# Shaping an antibody against acylphosphatase

The target was acylphosphatase from *Niastella yeongjuensis*. The site combined the face of a helix with neighbouring strands and loops, including the amino terminus. The binder was an antibody Fv, with heavy (HC) and light (LC) chains each numbered sequentially. All structures and binding effects described here were inferred by computation, not observed in experiments.

Target sequence: MEQTISITVIGLVQGVYYRQSTKEKALELGISGIVKNLPNGNVHILATGTAHQLDELVHWCKQGPPHAKVNSVNVEPMEKQVFMSFVIQRS

Starting design: VH: QVQLVQSGAEVQKPGASVKVSCKASGYTFTSIAINWVRQATGQGLEWMGWMDLDDGKTGYAQKFQGRVTLTRNTSISTAYMELTSLRSEDTAVYYCATQPLYLPFSRSAFYYWGQGTLVTVSS VL: DIQLTQSPSSLSASVGDSVTITCRASQGTSSKLAWYQQRPGKVPEVLIYATKFLESGVPSRFSGSGSGTDFTLTISSLQPEDVATYYCQKGSGTTITFGQGTRLEIK

This is the structural model for those sequences.
């Protein structure tokens, strides 16, 4: 049973391989969706998977890759969306 | 596939204790919370407590504080619920159920349930 | 611990009817409300998570709404397979509470 969430990652999270690392983690977990940088310096993720897959992704997002400094991770539920894979989206 | 398999039915006398096991598979054991819920025949669901399977922190319903103890063995992906000082009104089906740890809006939702363990307390 | 009070405690309706079940919390909390369906002889299953979102595979005739302390589950166009007991669930701090349940029968 899959659901879709919106994740906003706030902190020093651009230019530290956050998007690429997110894609790698999502594919490892079996999650589909998109990740992109926002103009305000945040990273935004739309992710579709089971509740437990998404929970593991959110847990990872709180740390991110080694050089990221994550201040907060905001998660919102949303209407289910279907994605074919997990990709990095240019804004 | 996420799956929770519980230990078999128990018959106990008043004053005894029971320990129900819940073996998990199909996901990372330490990435969830486990919840214990009971249901007497023809009655509603009654939440007993939960455990964060990563760090072992617990929370208990006020009604069960002091009588219920939750434990885990991460090496065999098994959670346990022990209820002491049993009485006839503790006769119920006891369920374990999973809850995501890190999805704040989903922490109140129990997505996968064990098959239930009937505990009968009779003299 | 918070208390969740469901209304009605039981109801009987015909196939094709629309019914509404309410859940009132004794105080507001930051956690979201879930609805569960428990068919006779089965384990409970998540029906709605985060107040209004349908779990995958749940028919669109089910819907949820509410905020604060007042929440509703609506079932439109009842089907025979909807015979079940419905429970709301909400957290408060480190504890969780279920409503007492609403038994639905089809006549």
């Amino acid at each position: 049973m899959e659901q879709t969430i919106s994740i906003t990652v706030i902190g020093l999270v651009q230019g530290v391989y956050y998007r690429q690392s997110t894609k790698e983690k999502a594919l490892e977990l079996g999650i589909s969706g998109i990740v992109k940088n926002l103009p305000n310096g945040n990273v935004h993720i739309l992710a579709t998977g089971t509740a437990h897959q998404l929970d593991e992704l959110v847990h990872w997002c709180k740390q991110g890759p080694p050089h990221a400094k994550v201040n907060s991770v905001n998660v919102e539920p949303m209407e289910k969306q279907v994605f074919m894979s997990f990709v990095i989206q240019r804004s | 596939q996420v799956q929770l398999v519980q230990s078999g039915a128990e018959v106990q006398k008043p004053g005894a204790s029971v320990k129900v096991s819940c073996k998990a598979s199909g996901y990372t054991f330490t990435s969830i919370a486990i919840n214990w819920v009971r249901q007497a025949t023809g009655q509603g669901l009654e939440w007993m407590g939960w455990m964060d399977l990563d760090d072992g922190k617990t929370g208990y319903a006020q009604k069960f504080q002091g009588r219920v103890t939750l434990t885990r063995n991460t090496s065999i992906s098994t959670a346990y619920m022990e209820l002491t000082s049993l009485r006839s009104e503790d006769t119920a089906v006891y369920y374990c159920a999973t809850q995501p740890l890190y999805l704040p809006f989903s922490r109140s939702a129990f997505y996968y349930w064990g098959q239930g363990t009937l505990v009968t307390v009779s003299s | 611990d918070i208390q969740l009070t469901q209304s009605p405690s039981s109801l009987s309706a015909s196939v094709g009817d629309s019914v509404t079940i309410t859940c009132r919390a004794s105080q507001g909390t930051s956690s979201k409300l879930a609805w569960y369906q428990q068919r006779p002889g089965k384990v409970p299953e998540v029906l709605i998570y985060a107040t209004k979102f349908l779990e995958s595979g749940v028919p669109s005739r089910f819907s949820g709404s509410g905020s604060g302390t007042d929440f509703t589950l609506t079932i439109s166009s009842l089907q025979p397979e909807d015979v079940a007991t419905y429970y709301c669930q909400k957290g408060s701090g480190t504890t969780i509470t279920f409503g007492q349940g609403t038994r639905l029968e089809i006549k």

At the start, the third HC binding loop (CDR-H3) lay across the helix and hydrogen-bonded through its backbone to target Asp55. The LC covered the target's first residues and Pro77 to Glu79. Each trial changed the parent, meaning the best design so far.

## 1. HC Tyr102

The first trial put asparagine in place of HC Tyr102, which rested against target Asp55, Val58 and His59 and made a backbone hydrogen bond to Asp55. The variant was expected to be a weaker binder, so the parent stayed. No reliable pose emerged, but a short amide probably could not cover the helix as the ring had.

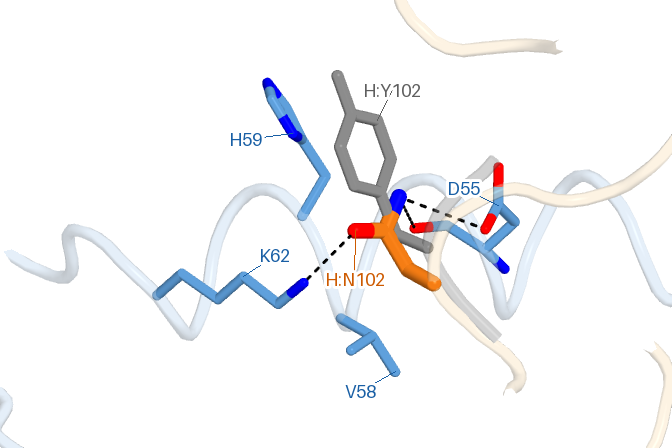
Asparagine (orange) in place of HC Tyr102 (gray), with target Asp55, Val58, His59 and Lys62 (blue). Each close-up shows one of several predicted models, with close polar atoms joined by dashes; a bond that most other predictions lack is treated as absent in the text.

## 2. HC Tyr111

Leucine went in place of HC Tyr111, which hydrogen-bonded to target Gln3 and touched Ala51. A weaker binder was expected, and the change was dropped. Its contacts were uncertain, although leucine's hydrocarbon side chain could not have kept that hydrogen bond, a plausible cost.

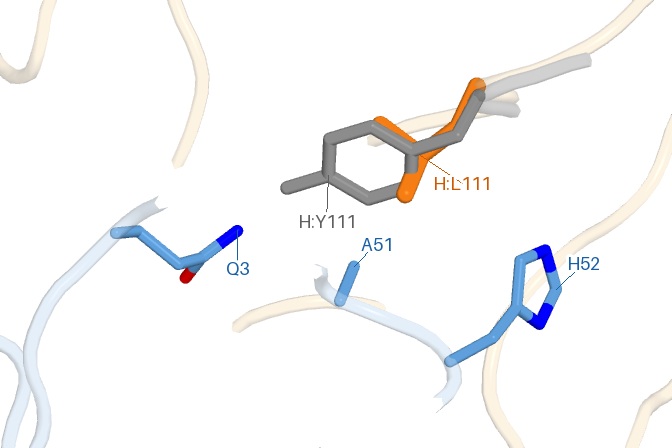
Leucine in place of HC Tyr111, beside target Gln3, Ala51 and His52.

## 3. HC Tyr102, HC Leu103 and LC Tyr49

This trial combined asparagine in place of HC Tyr102, valine in place of HC Leu103 and glycine in place of LC Tyr49. Beside Tyr102 on the helix, Leu103 contacted target Ala51, Leu54 and Asp55, while Tyr49 met target Gln3. The combination was expected to be a far weaker binder and was discarded. It could not be placed with confidence. Shrinking all these side chains probably removed packing, though their shares could not be separated.

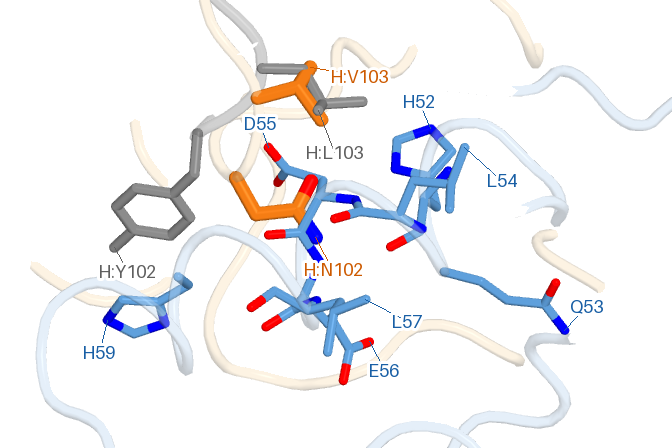
Asparagine and valine in place of HC Tyr102 and Leu103, overlaid on the parent's pose near target Leu54, Asp55 and His59.

## 4. HC Tyr111

Valine was tried in place of HC Tyr111, the partner of target Gln3 and Ala51. The parent remained, since this variant was expected to be a weaker binder. Its pose was unresolved. Like leucine, valine lacked tyrosine's reach and hydroxyl, suggesting that hydrophobicity alone was insufficient here.

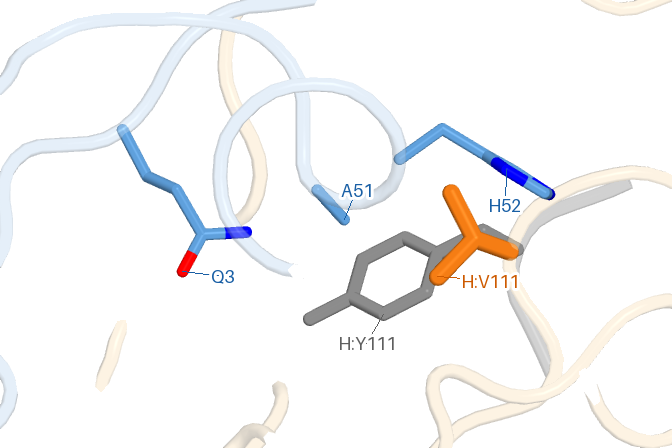
Valine in place of HC Tyr111, with target Gln3, Ala51 and His52.

## 5. HC Ser106, LC Tyr49 and LC Ser56

The changes were tyrosine in place of HC Ser106, serine in place of LC Tyr49 and aspartate in place of LC Ser56. Ser106 only grazed target Gln3, Tyr49 leaned against it, and Ser56 met target Met1 and Glu2. Expected to be a weaker binder, the variant was set aside. No dependable geometry was available. Losing the ring beside Gln3, or putting an acid near Glu2, might have contributed.

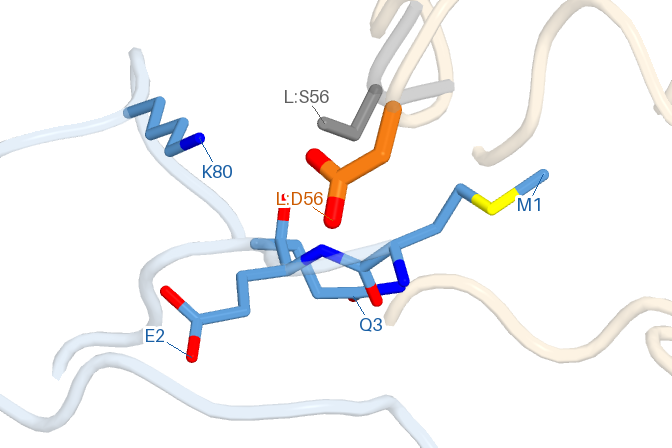
Aspartate in place of LC Ser56, overlaid on the parent's pose near target Met1, Glu2, Gln3 and Lys80.

## 6. HC Phe105

Tyrosine went in place of HC Phe105, whose ring lay on target Ile5, Val75 and Pro77. This design was expected to be a stronger binder and became the parent. Tyr105 kept Ile5 and Pro77, gave up Val75 and hydrogen-bonded to target Gln3. The added hydroxyl apparently let one residue serve both a nonpolar patch and its polar edge.

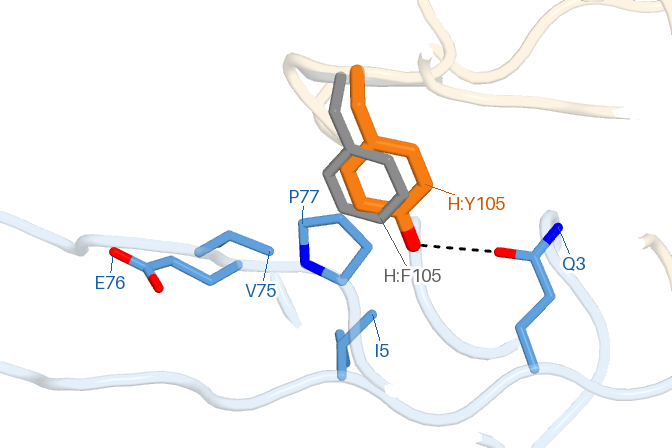
Tyrosine in place of HC Phe105, among target Gln3, Ile5, Val75 and Pro77.

## 7. HC Tyr102, HC Pro104 and LC Tyr49

Phenylalanine was put in place of both HC Tyr102 and LC Tyr49, with alanine in place of HC Pro104. The tyrosines contacted the target helix and Gln3 respectively, and the proline touched target Val75. A far weaker binder was expected, so none was kept. Without a trustworthy pose, the cause stayed open: the hydroxyls might have mattered, or alanine might have loosened a loop that proline had stiffened.

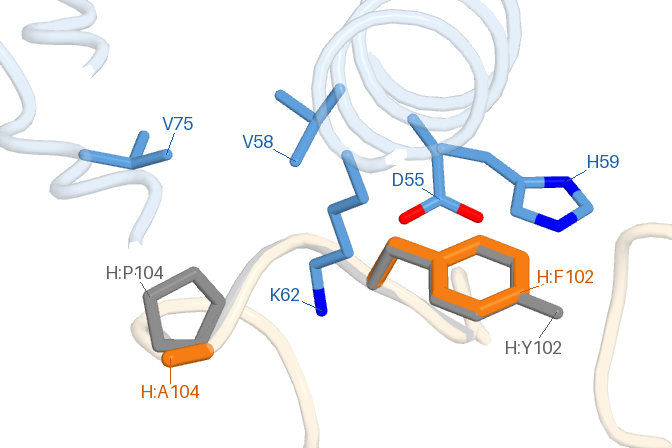
Phenylalanine and alanine in place of HC Tyr102 and Pro104, with target Asp55, Val58, His59 and Val75.

## 8. HC Phe29, Ser108 and Ala109

The HC received glutamate in place of Phe29, glycine in place of Ser108 and tyrosine in place of Ala109. None of the old residues had steadily touched the target. The result was expected to be a far stronger binder, and all three changes were carried forward.

Glu29 formed a salt bridge with target Lys25, despite lying near the target's acidic Glu28 and Glu56. Tyr109 hydrogen-bonded to target Gln3 and met Ala51, while Gly108 made no lasting contact. Elsewhere, target His52 exchanged HC Ile32 and Thr98 for HC Tyr27 and the Thr28 backbone. HC Thr30 reached target Glu56, and HC Leu103 left target Val58. Recruiting unused positions probably helped, but this trial could not credit any single change.

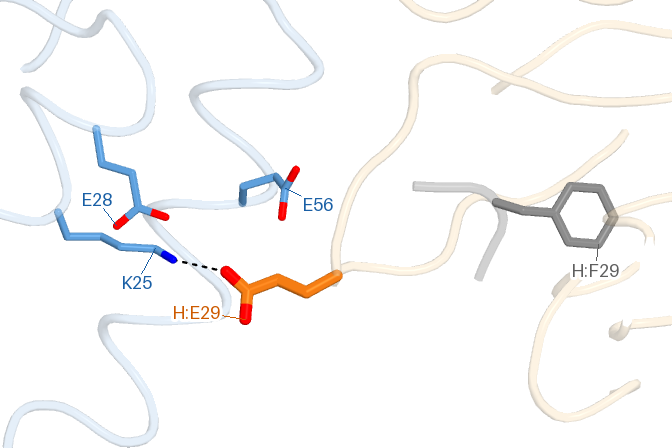
Glutamate in place of HC Phe29, with the old binder overlaid on the new pose near target Lys25, Glu28 and Glu56.

## 9. HC Tyr105

Phenylalanine returned in place of HC Tyr105, which hydrogen-bonded to target Gln3 and lay against Gln3 and Pro77. The reversion was expected to be a far weaker binder, so tyrosine stayed. Phenylalanine contacted target Ile5, Val75, Glu76 and Pro77, but the Gln3 bond vanished, as did the HC Glu29 salt bridge and the HC Thr28 backbone bond to target His52. The hydroxyl thus seemed to help position the wider interface.

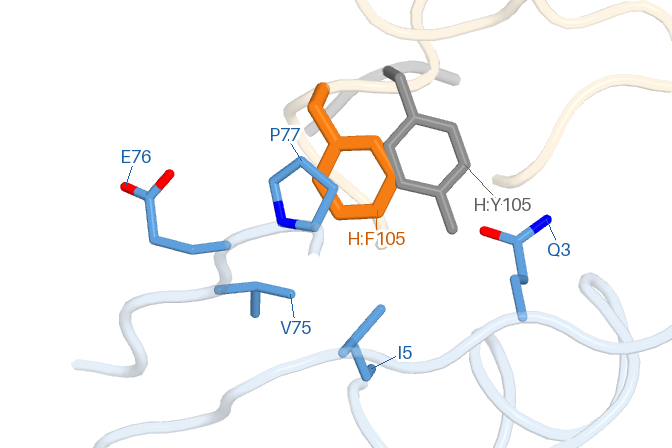
Phenylalanine in place of HC Tyr105, among target Gln3, Ile5, Val75, Glu76 and Pro77.

## 10. HC Glu29, Ile32 and Pro100

This trial put histidine in place of HC Glu29, threonine in place of HC Ile32 and arginine in place of HC Pro100. The old residues respectively paired with target Lys25, brushed His52 and rested on Asp55. The variant, expected to be a far weaker binder, was dropped. Its placement was uncertain. Losing the charge pair or crowding the helix with arginine were possible explanations.

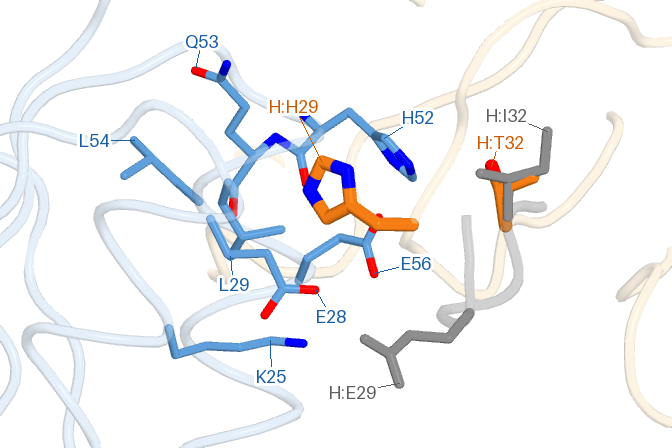
Histidine and threonine in place of HC Glu29 and Ile32, overlaid on the parent's pose near target Lys25, Glu28, His52 and Glu56.

## 11. HC Pro104

Asparagine went in place of HC Pro104, which touched target Val75. That change alone was expected to give a far weaker binder, and proline was retained. No convincing pose was found. Proline probably supplied both a nonpolar contact and a backbone constraint that oriented its neighbours.

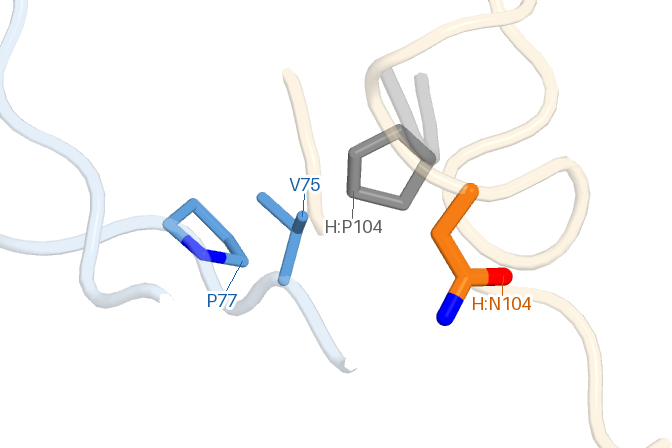
Asparagine in place of HC Pro104, near target Val75 and Pro77.

## 12. HC Leu103

Aspartate was tried in place of HC Leu103, which nestled against target Ala51, Leu54 and Asp55 and bonded to Asp55 through its backbone. The expectation was a far weaker binder, leaving the parent unchanged. New contacts could not be assigned, but a carboxylate would probably have been poorly solvated here and repelled by Asp55.

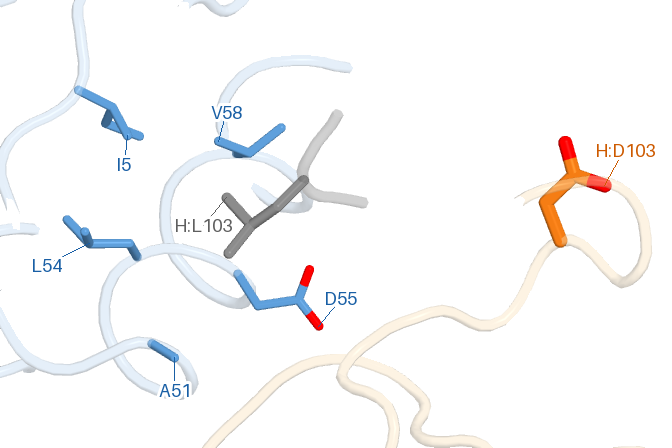
Aspartate in place of HC Leu103, overlaid on the parent's pose among target Ile5, Ala51, Leu54, Asp55 and Val58.

## 13. HC Tyr102

Arginine went in place of HC Tyr102, which by then lay along target Asp55, Val58, His59 and Lys62. This variant was expected to be a far weaker binder and was not kept. Arginine retained the backbone bond to Asp55 and added a salt bridge to it and a hydrogen bond to His59. However, it left Lys62, HC Thr30 lost His59, and HC Thr28 lost its backbone bond to target His52. The new polar contacts apparently could not repay the loss of the ring and the disturbance nearby.

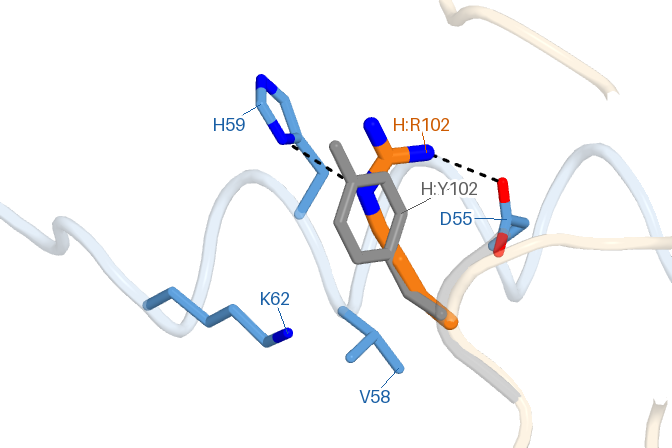
Arginine in place of HC Tyr102, along target Asp55, Val58, His59 and Lys62.

## 14. HC Tyr109

Glycine was put in place of HC Tyr109, which hydrogen-bonded to target Gln3 and covered Ala51. With a far weaker binder expected, the parent stood. Glycine made no steady contact, HC Tyr105 stopped packing against Gln3, and the HC Thr28 bond to target His52 disappeared. HC Tyr111 picked up a bond to Gln3 and LC Ala50 reached target Pro77, but these evidently did not compensate. Tyr109 therefore probably contributed to the gain in trial 8.

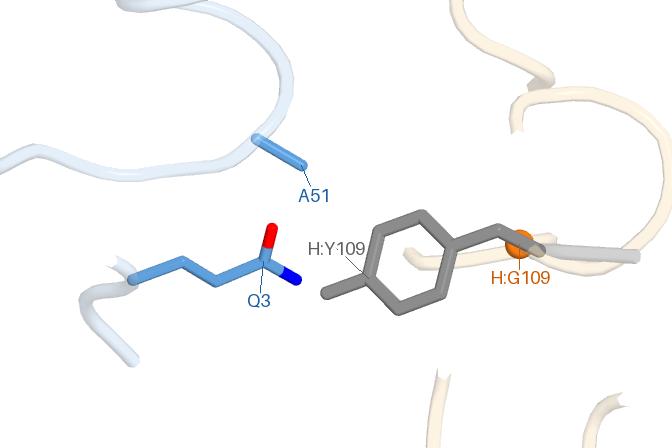
Glycine in place of HC Tyr109, beside target Gln3 and Ala51.

## 15. LC Lys32

Tyrosine went in place of LC Lys32, a CDR-L1 residue without persistent target contact. A stronger binder was expected, and the change was adopted. Both Tyr32 and LC Ala50 now met target Pro77. An aromatic face probably suited proline's nonpolar ring better than a flexible, charged lysine had.

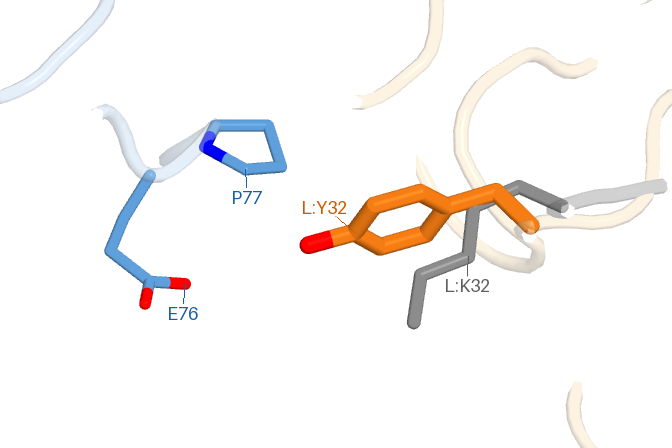
Tyrosine in place of LC Lys32, near target Glu76 and Pro77.

## What the predictions favored

The best design came from trial 15 and was expected to be a far stronger binder than the start, with a confidently modelled interface. It carried HC Glu29, Tyr105, Gly108 and Tyr109, plus LC Tyr32.

Final design: VH: QVQLVQSGAEVQKPGASVKVSCKASGYTETSIAINWVRQATGQGLEWMGWMDLDDGKTGYAQKFQGRVTLTRNTSISTAYMELTSLRSEDTAVYYCATQPLYLPYSRGYFYYWGQGTLVTVSS VL: DIQLTQSPSSLSASVGDSVTITCRASQGTSSYLAWYQQRPGKVPEVLIYATKFLESGVPSRFSGSGSGTDFTLTISSLQPEDVATYYCQKGSGTTITFGQGTRLEIK

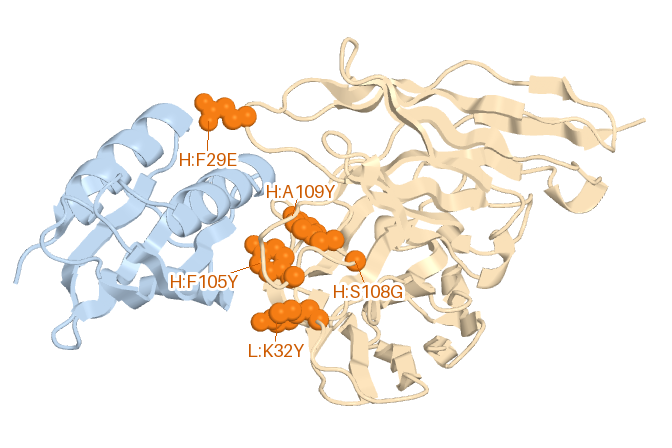
The final complex, with the target pale blue, the binder pale orange and side chains that differed from the start as orange spheres.

Along the helix, the predictions favored backbone hydrogen bonds from HC Leu101 through Leu103 to target Asp55, with tyrosine at HC 102, nonpolar leucine at 103 and proline at 104 beside target Val75. Around target Gln3 and Ala51, they favored tyrosines at HC 105, 109 and 111, offering both rings and hydroxyls. Target Pro77 suited an aromatic residue at LC 32. Glutamate at HC 29 complemented target Lys25, although it was never tested alone.

The predictions argued against shrinking the contacting tyrosines, removing the HC Tyr105 hydroxyl, replacing HC Pro104, or introducing charge at HC 102 or 103, even where a new salt bridge formed.